Target: putative monooxygenase YcnE

Target sequence: MTLIIVATIDAQAQHIDAVRAALEAVVPPSRAESACLRYELHLDNKIPTRFIMLEEWTDKAGHTAHEATPHFKTLVSAVGDKVVKIDIAELSKLK

Starting minibinder sequence: VPAADAGLPPAERRRRAEERMRRLQRMMRRLLANVAEDGGRMNGFARIYREILLDQMRATRRELQ

Predicted complex (target, then binder):
Amino acid sequence: MTLIIVATIDAQAQHIDAVRAALEAVVPPSRAESACLRYELHLDNKIPTRFIMLEEWTDKAGHTAHEATPHFKTLVSAVGDKVVKIDIAELSKLK
Amino acid sequence: VPAADAGLPPAERRRRAEERMRRLQRMMRRLLANVAEDGGRMNGFARIYREILLDQMRATRRELQ
Repeated sequence: MTLIIVATIDAQAQHIDAVRAALEAVVPPSRAESACLRYELHLDNKIPTRFIMLEEWTDKAGHTAHEATPHFKTLVSAVGDKVVKIDIAELSKLK
Repeated sequence: VPAADAGLPPAERRRRAEERMRRLQRMMRRLLANVAEDGGRMNGFARIYREILLDQMRATRRELQ
């Protein structure tokens, strides 16, 4: 059974461009991970500071491995002081 | 000791390490405030960011000894 991740990233207003660049940069190496089935960056159409990453992983262990990668740690280091909040929902696909 | 600091006088290296420690402490306080506003739950992003900050604080503390 796959694991679905919905990550909501709320950037500080003065840091939107830097947060976007860091999020864009993490996409290709994340998609290259063998457990990654889906990794798609979105911008909220009404809230210009809000980004959403839609992710699908073969299992929880795959997502845990993703959080241990150099590219994930680079992302965290780049945006950690530039976001208001990051919310992570872990979901099971029902239909 | 960061390579950029290696050639600096001892007093300057100490001042830079003290400034870096203050910045890291502010970043840690902000991280923990955000976690508290989210009901105290620390997601994977927050855990890894905390680890990164703690590693940098430990390295900076060694410079200040």

All structures and binding outcomes here are computed predictions, not measurements.

## Trial 1: F45Y+Y49L

Should F45Y+Y49L be made, recognition of the target is predicted to improve over the starting design. Both positions lie on binder helix 2. F45 rests against target V76, V79, G80 and I86, and Y45 keeps only V76 and I86. L49 still covers target V76 and G80 but gives up the tyrosine's hydrogen bond to the D81 backbone. On helix 1, binder M27 gains contact with target G80, and binder N34 with target K85. The smaller leucine may let the helices settle better, though neither substitution is tested alone. This variant becomes the baseline.

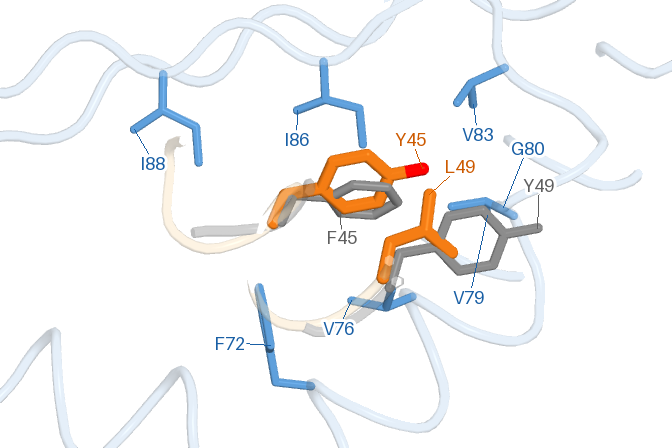
F45Y+Y49L, with old side chains in gray, new ones in orange and target residues, including V76, G80 and I86, in blue. Only one of the repeated predictions is pictured each time, with dashes for its possible hydrogen bonds; the text follows the consensus of the predictions, so the two can differ.

## Trial 2: L53I+Q56E

With L53I+Q56E, the binder ranks above the baseline in predicted binding. Neither helix 2 position holds a lasting contact with the target before or after, so the contacts do not explain the gain. Both substitutions carry forward.

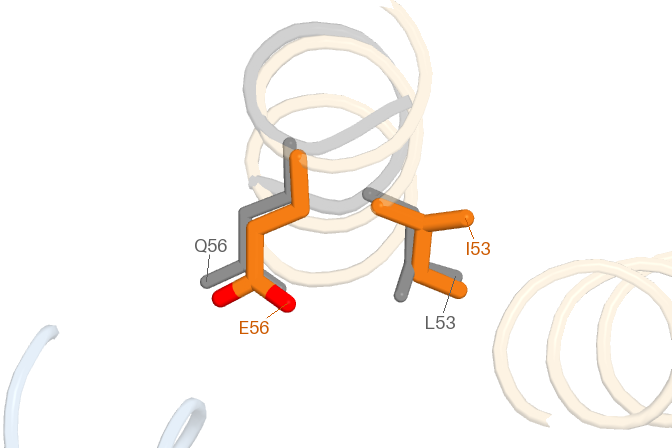
L53I+Q56E, with no target residue near enough to be drawn.

## Trial 3: G44M+Y45V

G44M+Y45V is expected to weaken the complex greatly. At the start of binder helix 2, G44 grazes target E67, F72 and I88, while Y45 lies against target V76 and I86. The variant cannot be placed reliably on the target. Methionine may crowd a spot that suits glycine, and valine may be too short to replace an aromatic ring. The baseline stays.

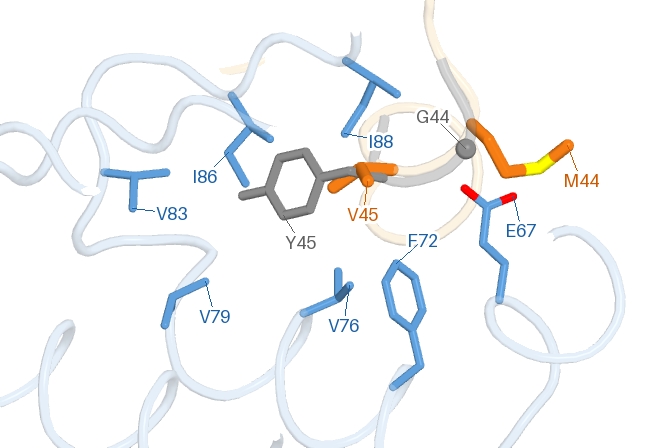
G44M+Y45V near target E67, F72, V76, I86 and I88.

## Trial 4: I48V

Where I48V is made, the binder's predicted affinity climbs. On helix 2, I48 contacts target F72 and V76. Valine keeps both and adds K73. Being one carbon smaller, it may allow a closer fit against the target helix while keeping the patch hydrophobic. I48V joins the baseline.

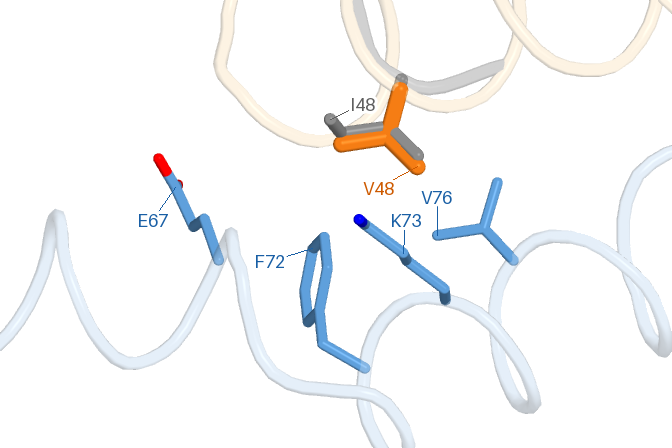
I48V beside target E67, F72, K73 and V76.

## Trial 5: R23K+N43D

The model estimates that R23K+N43D sharply diminishes binding. R23 on binder helix 1 touches target D81. N43, in the binder's loop, hydrogen-bonds to the backbone of target I86 and leans on I88. No dependable binding mode emerges for the variant. Aspartate lacks asparagine's hydrogen-bond donor, which may break the link to that target strand, though R23K could contribute. Neither is kept.

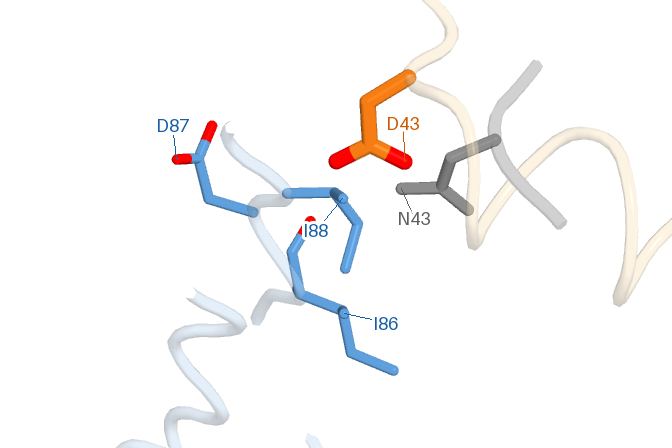
N43D beside target I86, D87 and I88.

## Trial 6: N34V+N43I

The N34V+N43I pair greatly reduces predicted affinity. N34 on binder helix 1 hydrogen-bonds to the backbone of target V84 and touches K85, while binder N43 bonds to the same strand at I86. The variant's position on the target is uncertain. Neither new side chain can form hydrogen bonds, so the grip on this strand is probably lost. The baseline is unchanged.

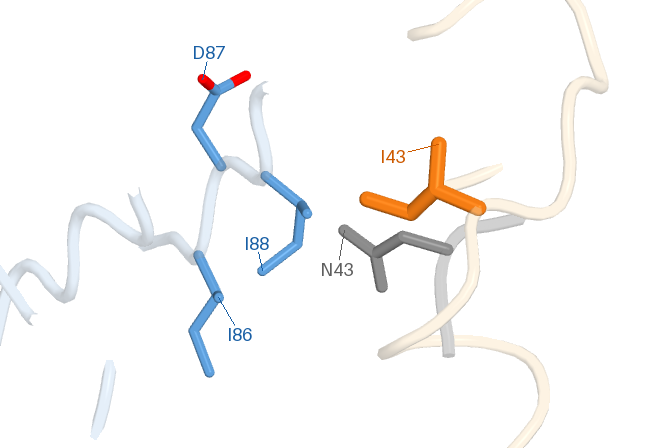
N43I beside target I86, D87 and I88.

## Trial 7: M27Q+R47D

Should M27Q+R47D be made, recognition is predicted to deteriorate severely. On binder helix 1, M27 contacts target G80 and D81, whereas the more polar Q27 keeps only D81. On helix 2, R47 forms a salt bridge with target E67, but D47 finds no stable partner and may be repelled. Binder R23 also loses target D81, and binder R30 loses target V84. The charge reversal is a plausible cause but is not isolated. Both are dropped.

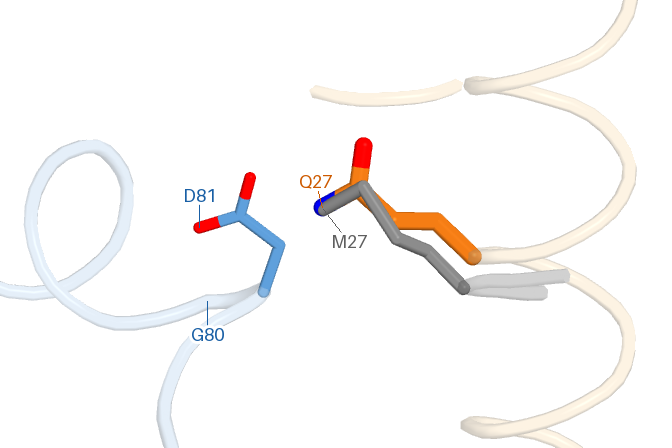
M27Q next to target G80 and D81.

## Trial 8: N43I+I52D

With N43I+I52D, the binder ranks far below the baseline in predicted binding. N43I removes the loop amide that bonds to target I86. I52D puts a charge on helix 2 where isoleucine covers target V76 and S77, and burying a carboxylate is generally costly. Either could be responsible, as the variant has no trustworthy placement. The baseline stands.

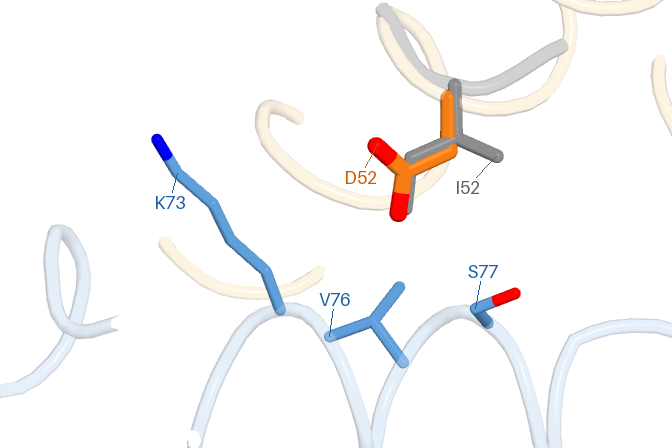
I52D near target K73, V76 and S77, with the variant overlaid on the baseline's pose.

## Trial 9: R30K+Y45H

R30K+Y45H is expected to leave the complex much weaker. R30 on binder helix 1 forms a salt bridge with target D81 and lies against V84, while binder Y45 covers target V76 and I86. The new contacts cannot be assigned with confidence. Lysine keeps the charge but lacks arginine's reach, and histidine may be too small and polar for the hydrophobic patch. Neither carries forward.

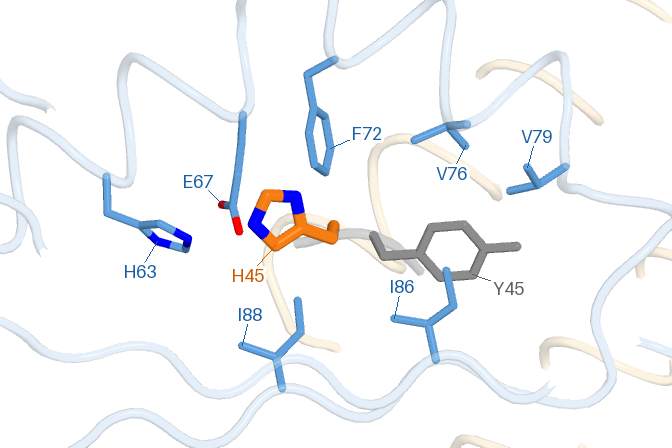
Y45H among target F72, V76, V79 and I86, with the variant overlaid on the baseline's pose.

## Trial 10: M27N+N34D

Where M27N+N34D is made, computed affinity falls steeply. On binder helix 1, the shorter N27 loses target G80 and only brushes D81. Binder D34 keeps neither the hydrogen bond to target V84 nor the contact with K85. Binder R23, E37 and D38 also part from target D81, K85 and D87, respectively, suggesting that the helix loosens along its length. The baseline is retained.

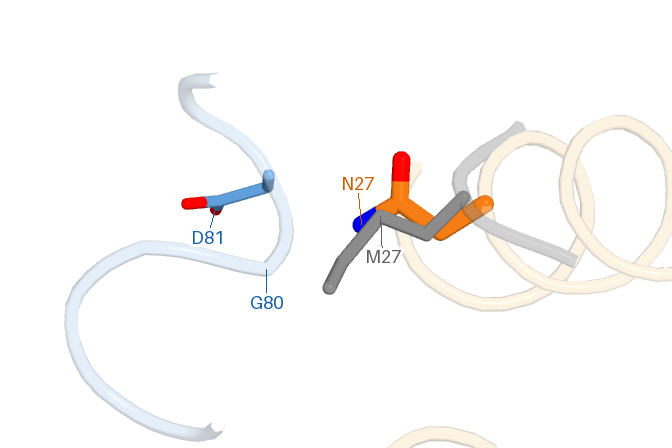
M27N next to target G80 and D81.

## Trial 11: R30P+I52E

The model estimates that R30P+I52E cuts binding drastically. No clear bound arrangement results. Proline cannot replace the salt bridge from binder R30 to target D81, and it may distort helix 1. Glutamate at binder position 52, like aspartate earlier, brings charge to the spot facing target V76 and S77. Both are discarded.

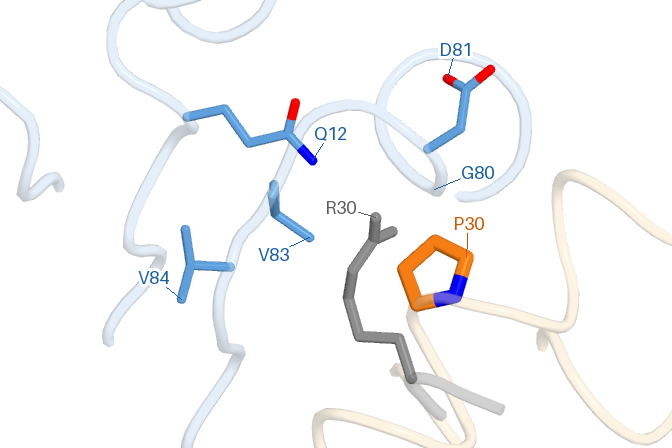
R30P near target Q12, D81, V83 and V84.

## Trial 12: L49W

The L49W substitution strongly reduces predicted affinity. Binder L49 sits against target V76 and G80, whereas tryptophan reaches F72, V76, V79 and I86, and the binder shifts. Binder R23, R26 and M27 gain contacts with target S77, D81 and V76, respectively. However, binder N43 loses target I86 and I88, and binder E37 loses its salt bridge with target K85. The bulky ring appears to pry the binder from the strand, at a cost the new contacts do not repay. Leucine stays.

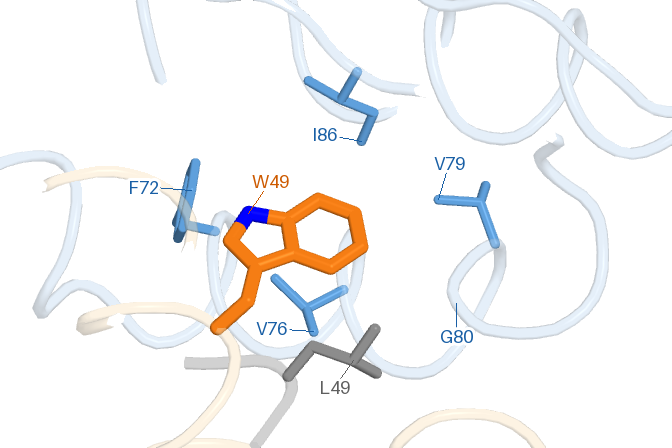
L49W among target F72, V76, V79, G80 and I86.

## Trial 13: E37P+L49M

Should E37P+L49M be made, recognition is predicted to become far poorer. The variant's binding mode is unresolved. Proline removes the charge that pairs binder E37 with target K85 and may disturb helix 1. Flexible methionine may also fit target V76 and G80 less snugly than leucine, but the effects cannot be separated. The baseline holds.

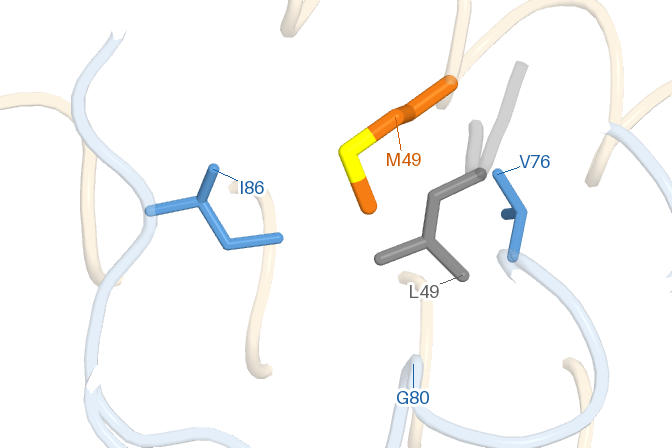
L49M beside target V76, G80 and I86.

## Trial 14: E37F+L49F

With E37F+L49F, the binder falls far below the baseline in predicted binding. Its placement is again unreliable. Phenylalanine at binder position 37 cannot form the salt bridge with target K85, and at 49 it returns a ring to the spot over target V76 and G80, where it may be too bulky. Neither is adopted.

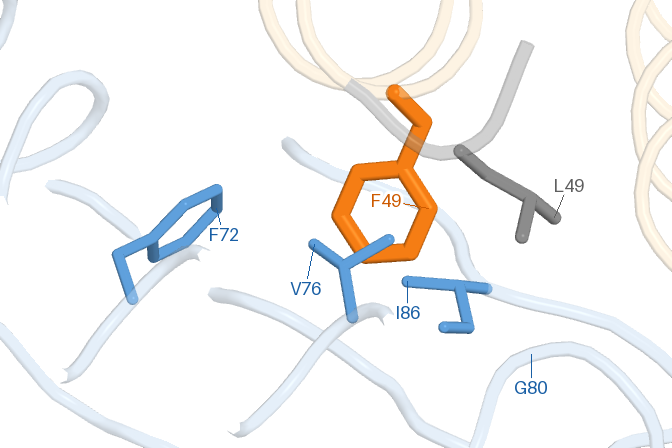
L49F beside target F72, V76, G80 and I86.

## Trial 15: N34L+L49F

N34L+L49F is expected to destabilize the complex severely. The variant yields no convincing interface. Leucine cannot reproduce the hydrogen bond from binder N34 to target V84, and binder F49 may again crowd target V76 and G80. Because L49F is not tested alone, its share is unknown. The baseline remains.

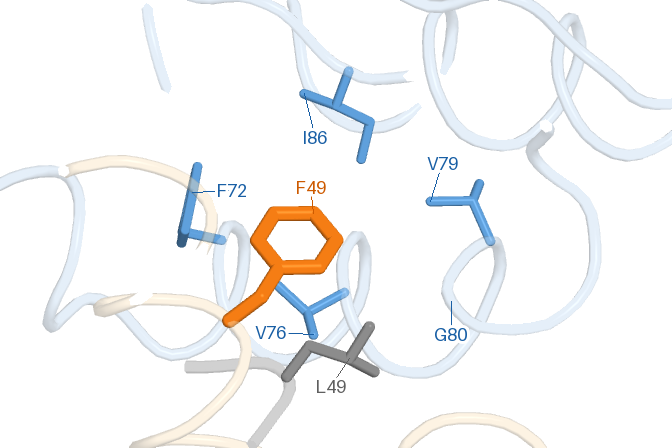
L49F among target F72, V76, V79, G80 and I86.

## Trial 16: N43L+L49I

The N43L+L49I pair lowers predicted affinity by a wide margin. Binder L43 loses target I86 and I88, and binder I49 keeps target V76 but not G80. The binder shifts, bringing its R23 into hydrogen bonds with the backbone of target S77 and A78, close to the like-charged K82. Binder R30 and N34 lose their hold on target V84, and binder E37 on target K85. Losing the loop's hydrogen bond may release the whole strand. Neither substitution is kept.

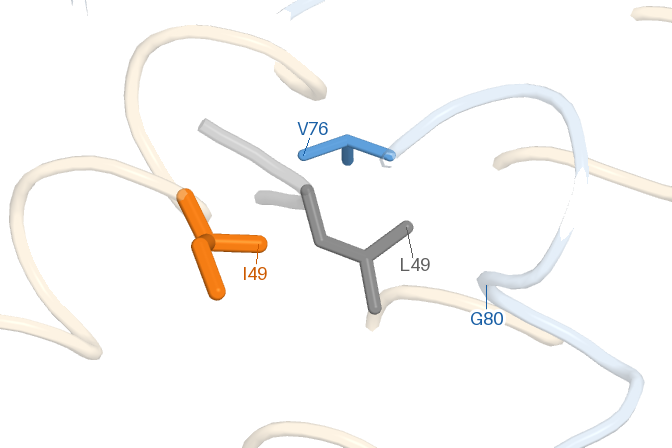
L49I next to target V76 and G80.

## Best design

The best design comes from trial 4 and carries F45Y+I48V+Y49L+L53I+Q56E. It is predicted to bind far better than the starting design, with a confidently modelled interface.

Final sequence: VPAADAGLPPAERRRRAEERMRRLQRMMRRLLANVAEDGGRMNGYARVLREIILDEMRATRRELQ

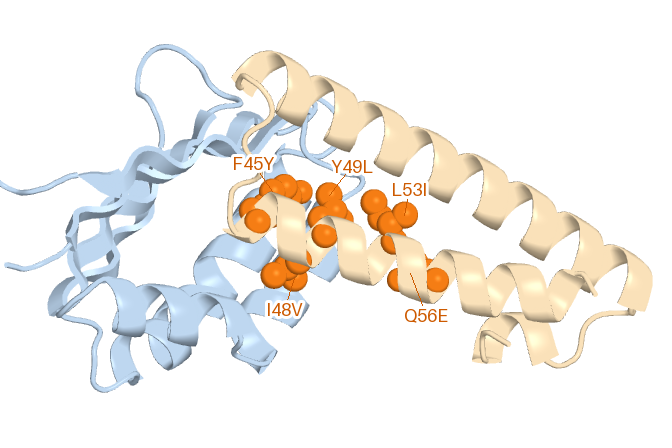
The final complex, with the target in pale blue, the binder in pale orange and side chains changed from the start as orange spheres.

## What YcnE wants from a binder

Along target strand V84 to I88, the predictions favor polar partners: binder N34 and N43 for hydrogen bonds to the backbone, and acidic E37 and D38 opposite target K85. Binder arginines at 30 and 47 pair with target D81 and E67, while binder R23 and M27 add contact around target D81.

Around target V76, they favor closely fitted, largely hydrophobic side chains: binder Y45, V48, L49 and I52. Size appears to matter, since valine outperforms isoleucine at 48 and tryptophan fares far worse than leucine at 49.

The other warnings rest on paired substitutions and are less certain. The predictions disfavor replacing binder N34 or N43, acids at 47 or 52, polar amides at 27, bulk at 44, smaller side chains at 45 and proline in helix 1.